# Shaping a minibinder for chorismate dehydratase

The target is chorismate dehydratase from Campylobacterota, possibly a single domain of it. Its binding site combines helices rich in lysine and arginine with a neighbouring strand. No binding measurements were made, so every structure and outcome here is a computed prediction.

Target sequence: MIFGSISYLNLLPFQLFLKRYLKSSSAKMAFRYKRAVPSQINRSLKRQEVNAAFISSIESRKFGCTDLGIIADKKVYSVLLLEGEDQYDPASATSNRLAKVLGLKGRVLIGDAALKYYLDGGEGIDLAEAWHEKTGLPFVFARLCYNKHGKQIQKLAKQFAHTKVRIPQYILKKEARKRGITPKQLTWYLEQIYYTMGYREKRSLKTFLNS

Starting binder, 94 residues: MKKYKMYILTIVEVDPNGKPRILDQLAVESLEEFKEEAEAVQEAYIEETVKNGGTYTAKRGDDSGLLKYKDKKGNKYQVHVLATPKTAYDDDDE

This is the structural model for those sequences.
């Protein structure tokens, strides 16, 4: 079984959980991960180059999926619409579609670069906030989906949902430094993200996919 | 059944009384990833040690790292980072 692993900060708790889970896995099941390019992770899952990954939520209907997502309520800080030409970010079909659904024009900026831009005092429309203003609902940006091993992936997803993942200081320092932010800012950002899809999150995703 | 090689990264702290404690254990896919993580561990401890007026010596190999540090009061600590091989299995072999 191969997990697609991307280096976005909002996946850090799941990536660390997976590394600890793989440490304790028995000889009956092989889990390993493969580093994947964020812009190609959806394709890698479709081509079975990986068997599971967090993928863009707009693509999630094509696969079996867990109840894990990358979810923000009210603000996400890492998905912004900036003033300027109407331009989408090739790294996120979901965020580009979200801007269109909201009837907003501008330059879409996503991920760790958007987070740094915000923390440096940059201005823009937070697309999770705009969605909340329109719908009253949280937004699901990505979902853990799979093409194989569904029973095992669902079990792992449930274990993650019930685990409070401690992130060691050396990891916070390393990952924050790579993005030009502080460990305190990283800790704060991770507190703005949650991962378990309940009724509201599922309703929000269905509304988005049907719009 | 297909076999894959990975490594378990283990971080051990040894206090001034010589008592060891495992701080963390993580799977890594390669010794290259292990070396990146071992460097990050040592850098974090070195930064804190120097900030607080301590001294240190650091060594790294392909599958290990040893940091010895001393605080300003003279207490001696060690931080070990070790890679041990682990066989993983995939029952979906073709």
């Amino acid at each position: 079984m191969i997990f697609g692993s991307i280096s976005y900060l909002n996946l850090l708790p799941f990536q660390l959980f997976l590394k600890r889970y793989l440490k304790s896995s028995s000889a009956k099941m092989a889990f390993r991960y493969k580093r994947a390019v964020p812009s190609q992770i959806n394709r890698s899952l479709k081509r079975q180059e990986v068997n599971a990954a967090f993928i863009s939520s707009i693509e999630s209907r094509k696969f079996g999926c867990t109840d894990l997502g990358i979810i923000a309520d009210k603000k996400v800080y890492s998905v912004l619409l900036l003033e300027g030409e109407d331009q989408y970010d090739p790294a996120s079909a979901t965020s580009n579609r979200l801007a269109k659904v909201l009837g907003l024009k501008g330059r879409v900026l996503i991920g760790d670069a958007a987070l740094k831009y915000y923390l440096d005092g940059g201005e823009g429309i937070d697309l999770a906030e705009a969605w909340h203003e329109k719908t009253g609902l949280p937004f699901v940006f990505a979902r853990l989906c799979y093409n194989k091993h569904g029973k095992q992936i669902q079990k792992l997803a449930k274990q993650f949902a019930h685990t409070k993942v401690r992130i060691p200081q050396y990891i916070l320092k390393k990952e924050a430094r790579k993005r030009g932010i502080t460990p305190k800012q990283l800790t704060w950002y991770l507190e703005q993200i949650y991962y378990t899809m309940g009724y509201r999150e599922k309703r929000s995703l269905k509304t988005f996919l049907n719009s | 059944m297909k076999k894959y090689k990975m490594y378990i990264l283990t971080i051990v702290e040894v206090d001034p009384n010589g008592k060891p404690r495992i701080l963390d254990q993580l799977a890594v896919e390669s010794l290259e990833e292990f070396k990146e993580e071992a460097e990050a561990v040592q850098e974090a401890y070195i930064e804190e040690t120097v900030k607080n007026g301590g001294t240190y010596t650091a060594k790294r190999g392909d599958d290990s790292g040893l940091l010895k540090y001393k605080d300003k009061k003279g207490n001696k600590y060690q931080v070990h980072v070790l890679a041990t091989p682990k066989t993983a299995y995939d029952d979906d072999d073709e």

The binder's second strand lies against target residues 16 to 23, while its first helix reaches from target Y33 to Y170 and R177. Each candidate adds substitutions to the running best and replaces it only by ranking higher.

## The second strand and its neighbours

Q: What happens with M1->V and L26->I?

A: The candidate ranks lower than the start. Binder L26, on the second strand, rests against target L16, K19 and R20, whereas isoleucine reaches only K19. Binder position 1 has no stable contact either way, so the likely cause is that isoleucine, branching nearer the backbone, fits this patch less well.

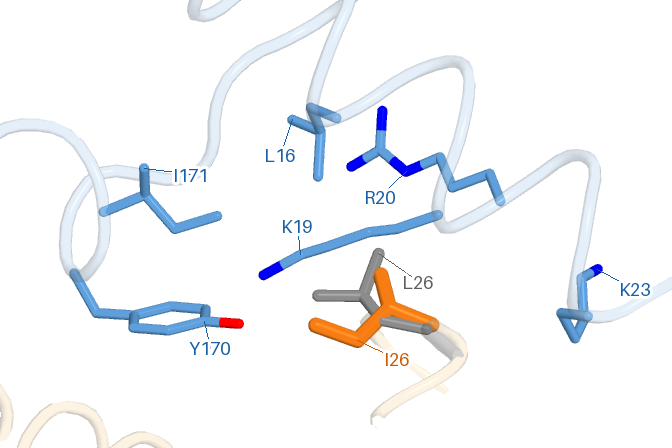
L26->I, with the old side chain gray, the new one orange, and target residues including L16, K19 and R20 blue. Dashes in these pictures mark polar contacts in a single prediction; only those that persist from model to model count as bonds in the text.

Q: How about E29->Q in a loop and A44->S in the helix?

A: This pair ranks higher and becomes the running best. Binder Q29 stays against target Y33 and adds a hydrogen bond to its backbone. Binder S44 keeps alanine's contact with target Y170 and gains hydrogen bonds to K173. Both add polar bonds without giving up packing, and either could explain the gain.

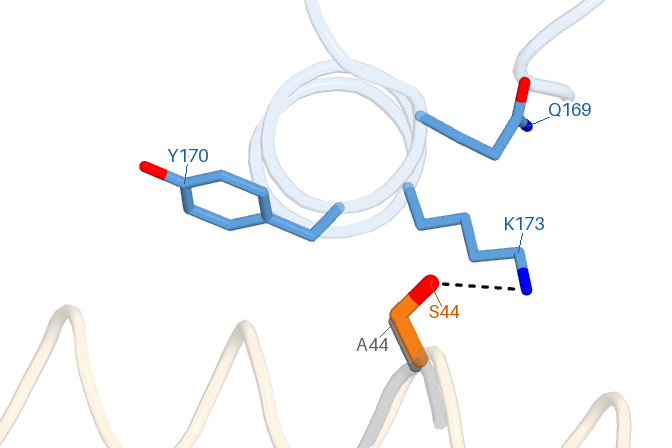
A44->S beside target Q169, Y170 and K173.

Q: What do A27->L and E43->F do?

A: The rank is about unchanged, so neither is kept. Binder L27 preserves the backbone hydrogen bond to target K19 and adds packing there, while F43, like the glutamate, only grazes target R177. Losses elsewhere, including binder E47's salt bridge to R177, may offset the added packing.

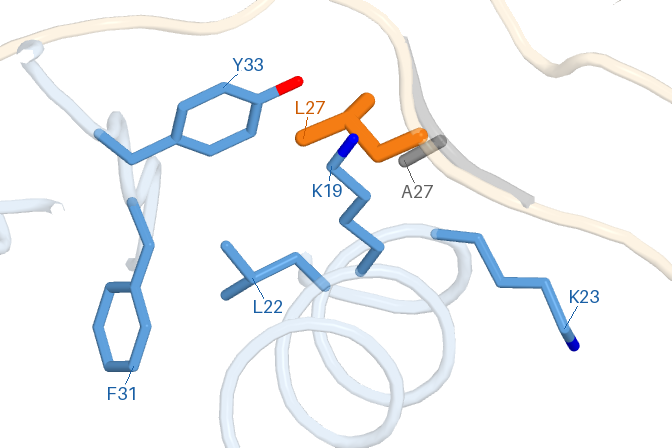
A27->L among target K19, L22, K23, F31 and Y33.

Q: And the two amides, L26->N and E33->Q?

A: They rank far lower, and the binder adopts a different pose. Binder position 26 leaves target L16, K19 and R20 for Q169 and K173. In the binder's helix, position 33 loses its salt bridge to target K19 and hydrogen bond to Y33. Removing a hydrophobic anchor and a charge together plausibly unseats the original arrangement.

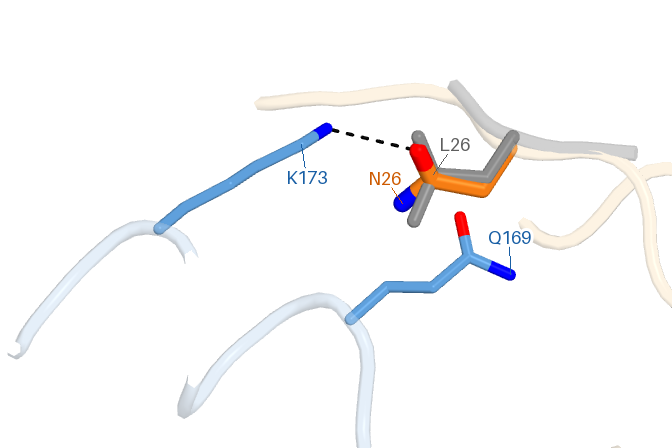
L26->N near target Q169 and K173, with the old binder laid onto the new pose.

Q: Where do M6->Y, D93->N and E94->N land?

A: About level with the running best, which stays. Binder position 6, on the first strand, trades a glancing contact with target F31 for one with L22. In the binder's tail, N93 finds no lasting partner and N94 brushes target K148 and H149. Binder Q29 and K86 lose hydrogen bonds, at little apparent cost.

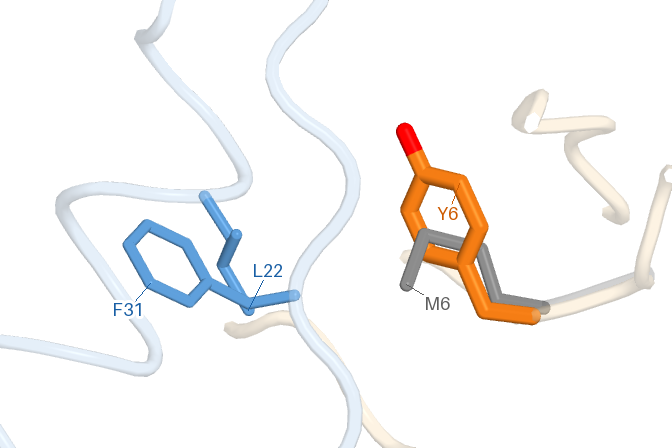
M6->Y beside target L22 and F31.

Q: What follows from D24->A, Q25->L and L26->A, all on the second strand?

A: The candidate ranks far lower and cannot be placed reliably on the target. Binder D24 had paired with target R20, binder Q25 had leaned on target K23, and binder L26 had covered the patch around target L16. Losing both charge and bulk probably undermines this strand, though the individual effects cannot be separated.

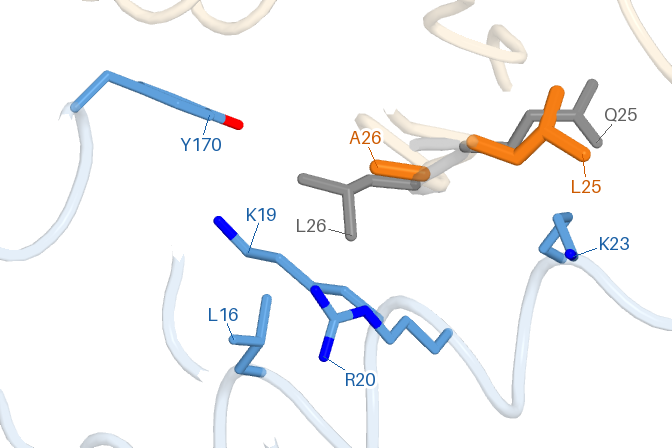
L26->A and Q25->L laid onto the earlier pose, near target L16, K19, R20 and K23.

## The charged contacts and the helix face

Q: What comes of Y4->K, E33->Q and D90->A?

A: A far lower rank, with an altered pose. Binder Y4 had packed against target A30 and R32, and binder D90 had bonded to target M1 and R32; their replacements hold nothing steadily. Binder Q33 again lacks the links to target K19 and Y33. Each substitution makes the binder less negative, which may suit this basic site poorly.

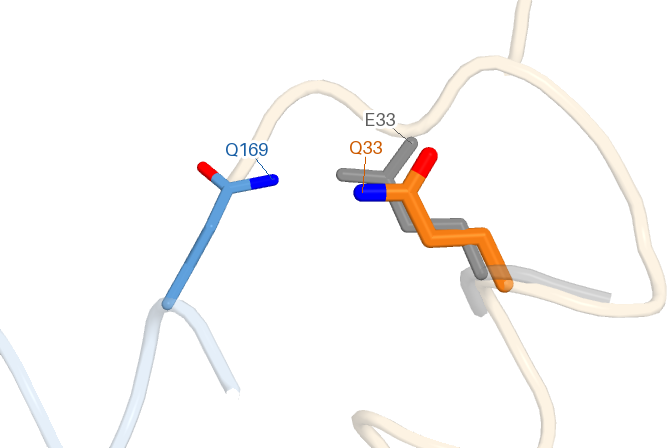
E33->Q near target Q169, with the old binder laid onto the new pose.

Q: How does the helix take E36->P and E47->F?

A: This candidate ranks lower. Binder F47 gives up the salt bridge to target R177 and merely skims K173. Binder position 36 has no stable contact before or after, but proline can disrupt a helix, so either substitution may contribute.

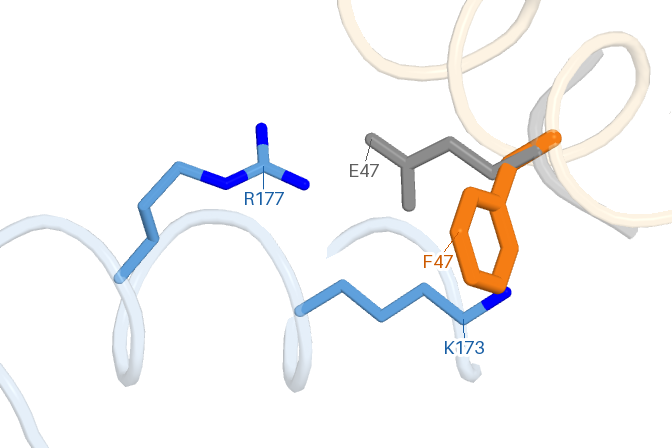
E47->F beside target K173 and R177.

Q: What about D24->E, E48->D and D93->N?

A: The trio ranks higher, and all three enter the running best. Binder E24 keeps the salt bridge to target R20 with a longer side chain. In the helix, binder D48 forms a salt bridge to target K173, which glutamate hardly reached. Binder N93 remains unengaged. Better placement of the acids is a reasonable inference, though no substitution is isolated.

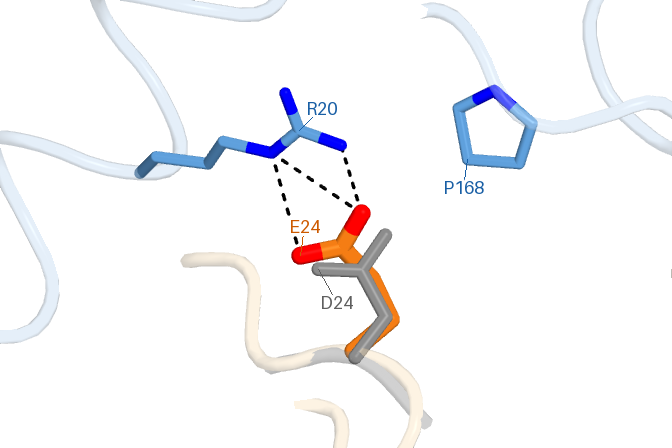
D24->E beside target R20 and P168.

Q: What is the effect of M6->K, A40->L and V41->R?

A: The design ranks far lower, with no dependable pose. Binder A40 and V41 had nestled against target Y170, with A40 also meeting K174, while binder M6 had no regular partner. Larger side chains may crowd this helix face, and the added positive charges may be repelled.

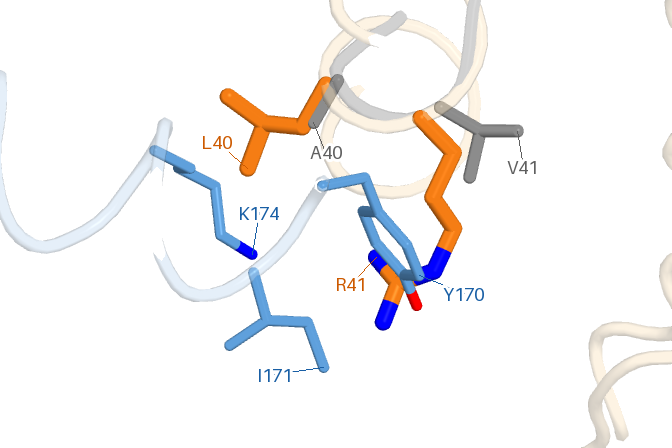
A40->L and V41->R laid onto the earlier pose, near target Y170, I171 and K174.

Q: How do E33->Q, E43->L and A88->K fare?

A: They rank lower. Binder K88, on the fifth strand, gains a hydrogen bond to the backbone of target S24 and contact with A30, and binder position 43 still only grazes target R177. But binder Q33 loses hold of target K19 and Y33. Every candidate carrying E33->Q has dropped, suggesting that this acid matters, although it never changes alone.

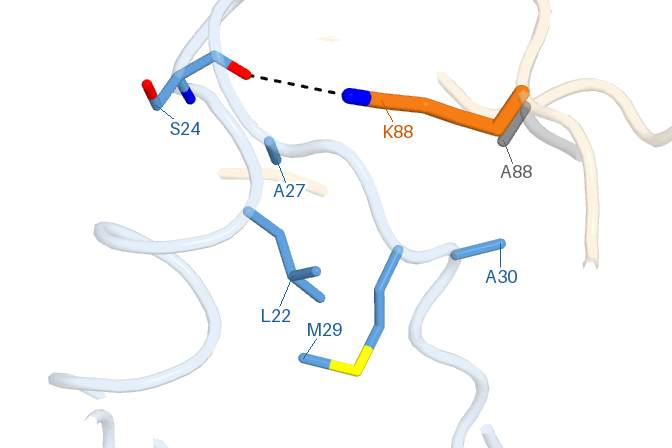
A88->K near target S24, M29 and A30.

Q: What if A27->L comes with V41->E and D92->T?

A: This combination ranks lower. Binder L27 keeps alanine's contacts and was tolerated earlier, which points to the other two. Binder E41 still meets target Y170 but puts a charge against its ring, and binder A40 loses contact there. In the tail, binder T92 forfeits hydrogen bonds to target M1 and H149.

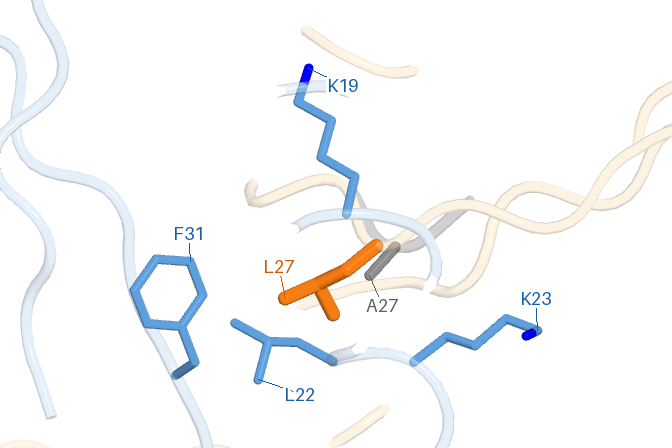
A27->L among target K19, L22, K23 and F31.

Q: Where do E37->Q, A88->K and D92->E leave the design?

A: It ranks far lower, and its position on the target becomes uncertain. Binder E37, in the helix, had formed salt bridges to both target K19 and K174, which glutamine cannot do. That is one possible cause. Binder K88 also adds positive charge at a previously idle position, and E92 may disturb the tail's bonds to target M1 and H149.

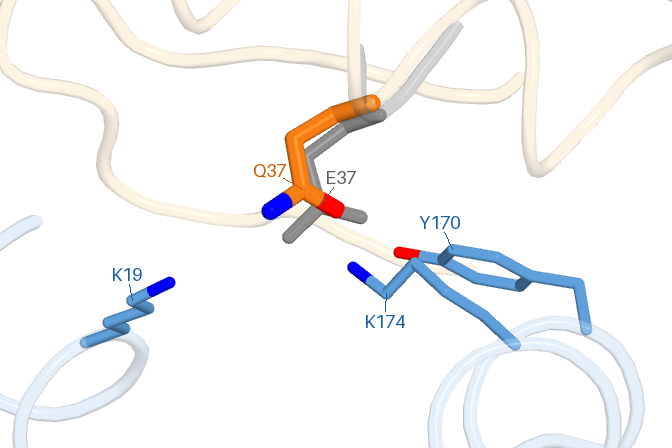
E37->Q laid onto the earlier pose, near target K19, Y170 and K174.

## Around target Y170 and the fifth binder strand

Q: What do E24->Q, L26->Y and D90->Y bring?

A: Little change in rank, so the running best stands. Binder Y26 retains leucine's contacts and adds packing and a hydrogen bond with target Y170. Binder Q24 holds target R20 by a hydrogen bond instead of a salt bridge, and binder Y90 trades its polar bonds for packing against target R32. Gains and losses appear to balance.

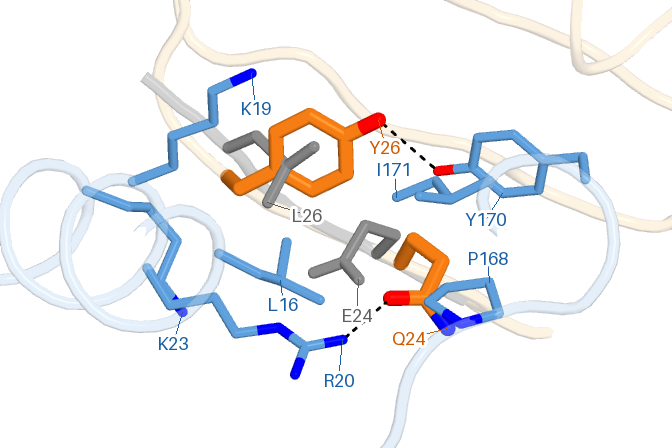
L26->Y and E24->Q among target L16, K19, R20, P168 and Y170.

Q: And A88->V with D90->P?

A: The pair ranks about the same and is not carried forward. Both new side chains lie against target A30, while binder D90's bonds to target M1 and R32 disappear. Those bonds seem replaceable, at least when packing is added.

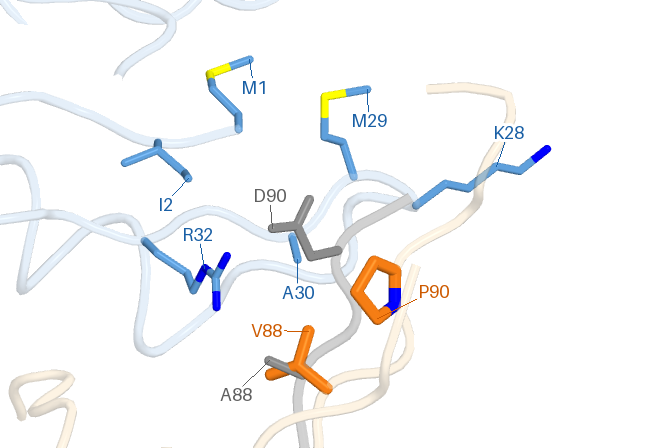
D90->P and A88->V near target M1, A30 and R32.

Q: What results from M6->Y, S44->M and D90->Y?

A: The candidate ranks lower. Binder M44 spreads over target Q169, Y170 and K173 but loses serine's hydrogen bonds, and binder Q29 and K86 lose theirs too. Binder Y6 brushes target L22, and binder Y90 hydrogen-bonds to target R32. Both tyrosines appeared in candidates that held their rank, making methionine the likeliest cause.

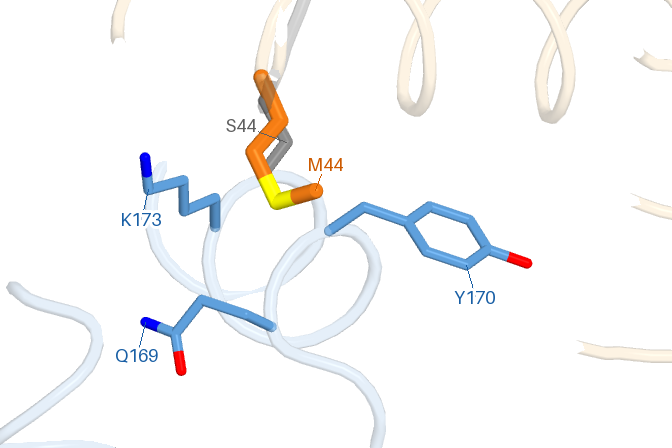
S44->M beside target Q169, Y170 and K173.

Q: How do A27->I and E37->H compare?

A: They rank roughly level, and neither is kept. Binder I27 maintains the backbone bond to target K19 and adds contact with K23. Binder H37 exchanges its salt bridges for packing and a hydrogen bond with target Y170. An acid at binder position 37 therefore seems dispensable when other contacts compensate.

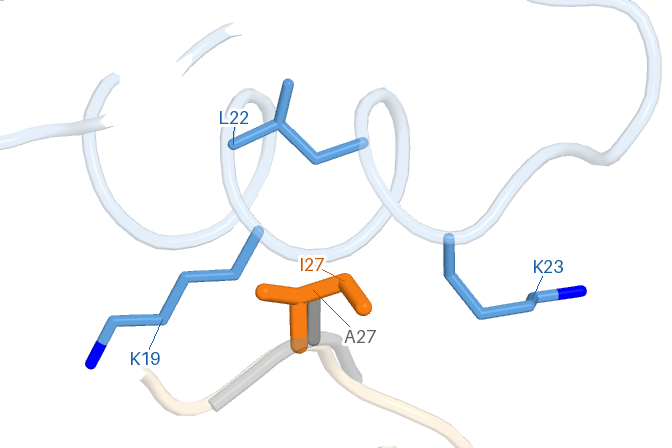
A27->I beside target K19, L22 and K23.

## The whole interface

The best design overall carries D24->E, E29->Q, A44->S, E48->D and D93->N. It ranks far higher than the start, and its interface is predicted with confidence.

Final sequence: MKKYKMYILTIVEVDPNGKPRILEQLAVQSLEEFKEEAEAVQESYIEDTVKNGGTYTAKRGDDSGLLKYKDKKGNKYQVHVLATPKTAYDDDNE

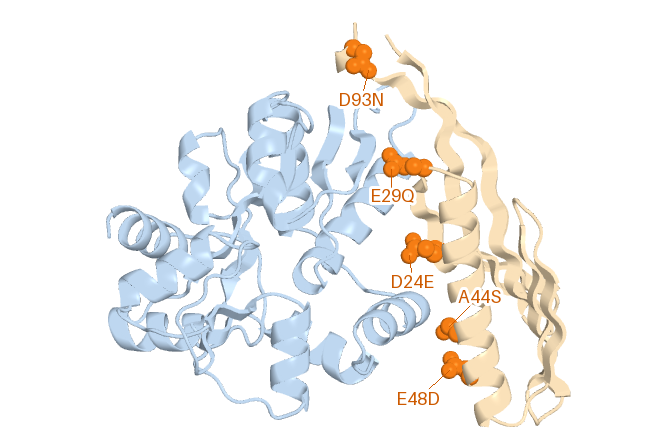
The final complex, with the target pale blue, the binder pale orange, and side chains that differ from the start as orange spheres.

The predictions favor a snug core bordered by acids. On the binder's second strand, position 26 wants a side chain that spans target L16, K19 and R20, as leucine and tyrosine do. Binder position 27 bonds through its backbone and appears to accept several aliphatic residues. On the binder's helix, compact A40, V41 and S44 suit target Y170, with the serine also bonding to target K173.

Around that core, the favored design pairs binder E24 with target R20, binder E33 and E37 with target K19, and binder E47 and D48 with target K173. Binder Q29 and E33 hydrogen-bond to target Y33, while binder Y4 and D92 contact target R32 and H149, respectively. Binder positions 43 and 90 look more permissive.

The predictions argue against shrinking binder L26, neutralizing E33, putting bulk or charge at positions 40 and 41, enlarging S44, or placing proline in the helix. Because the substitutions came in groups, each of these preferences remains an inference.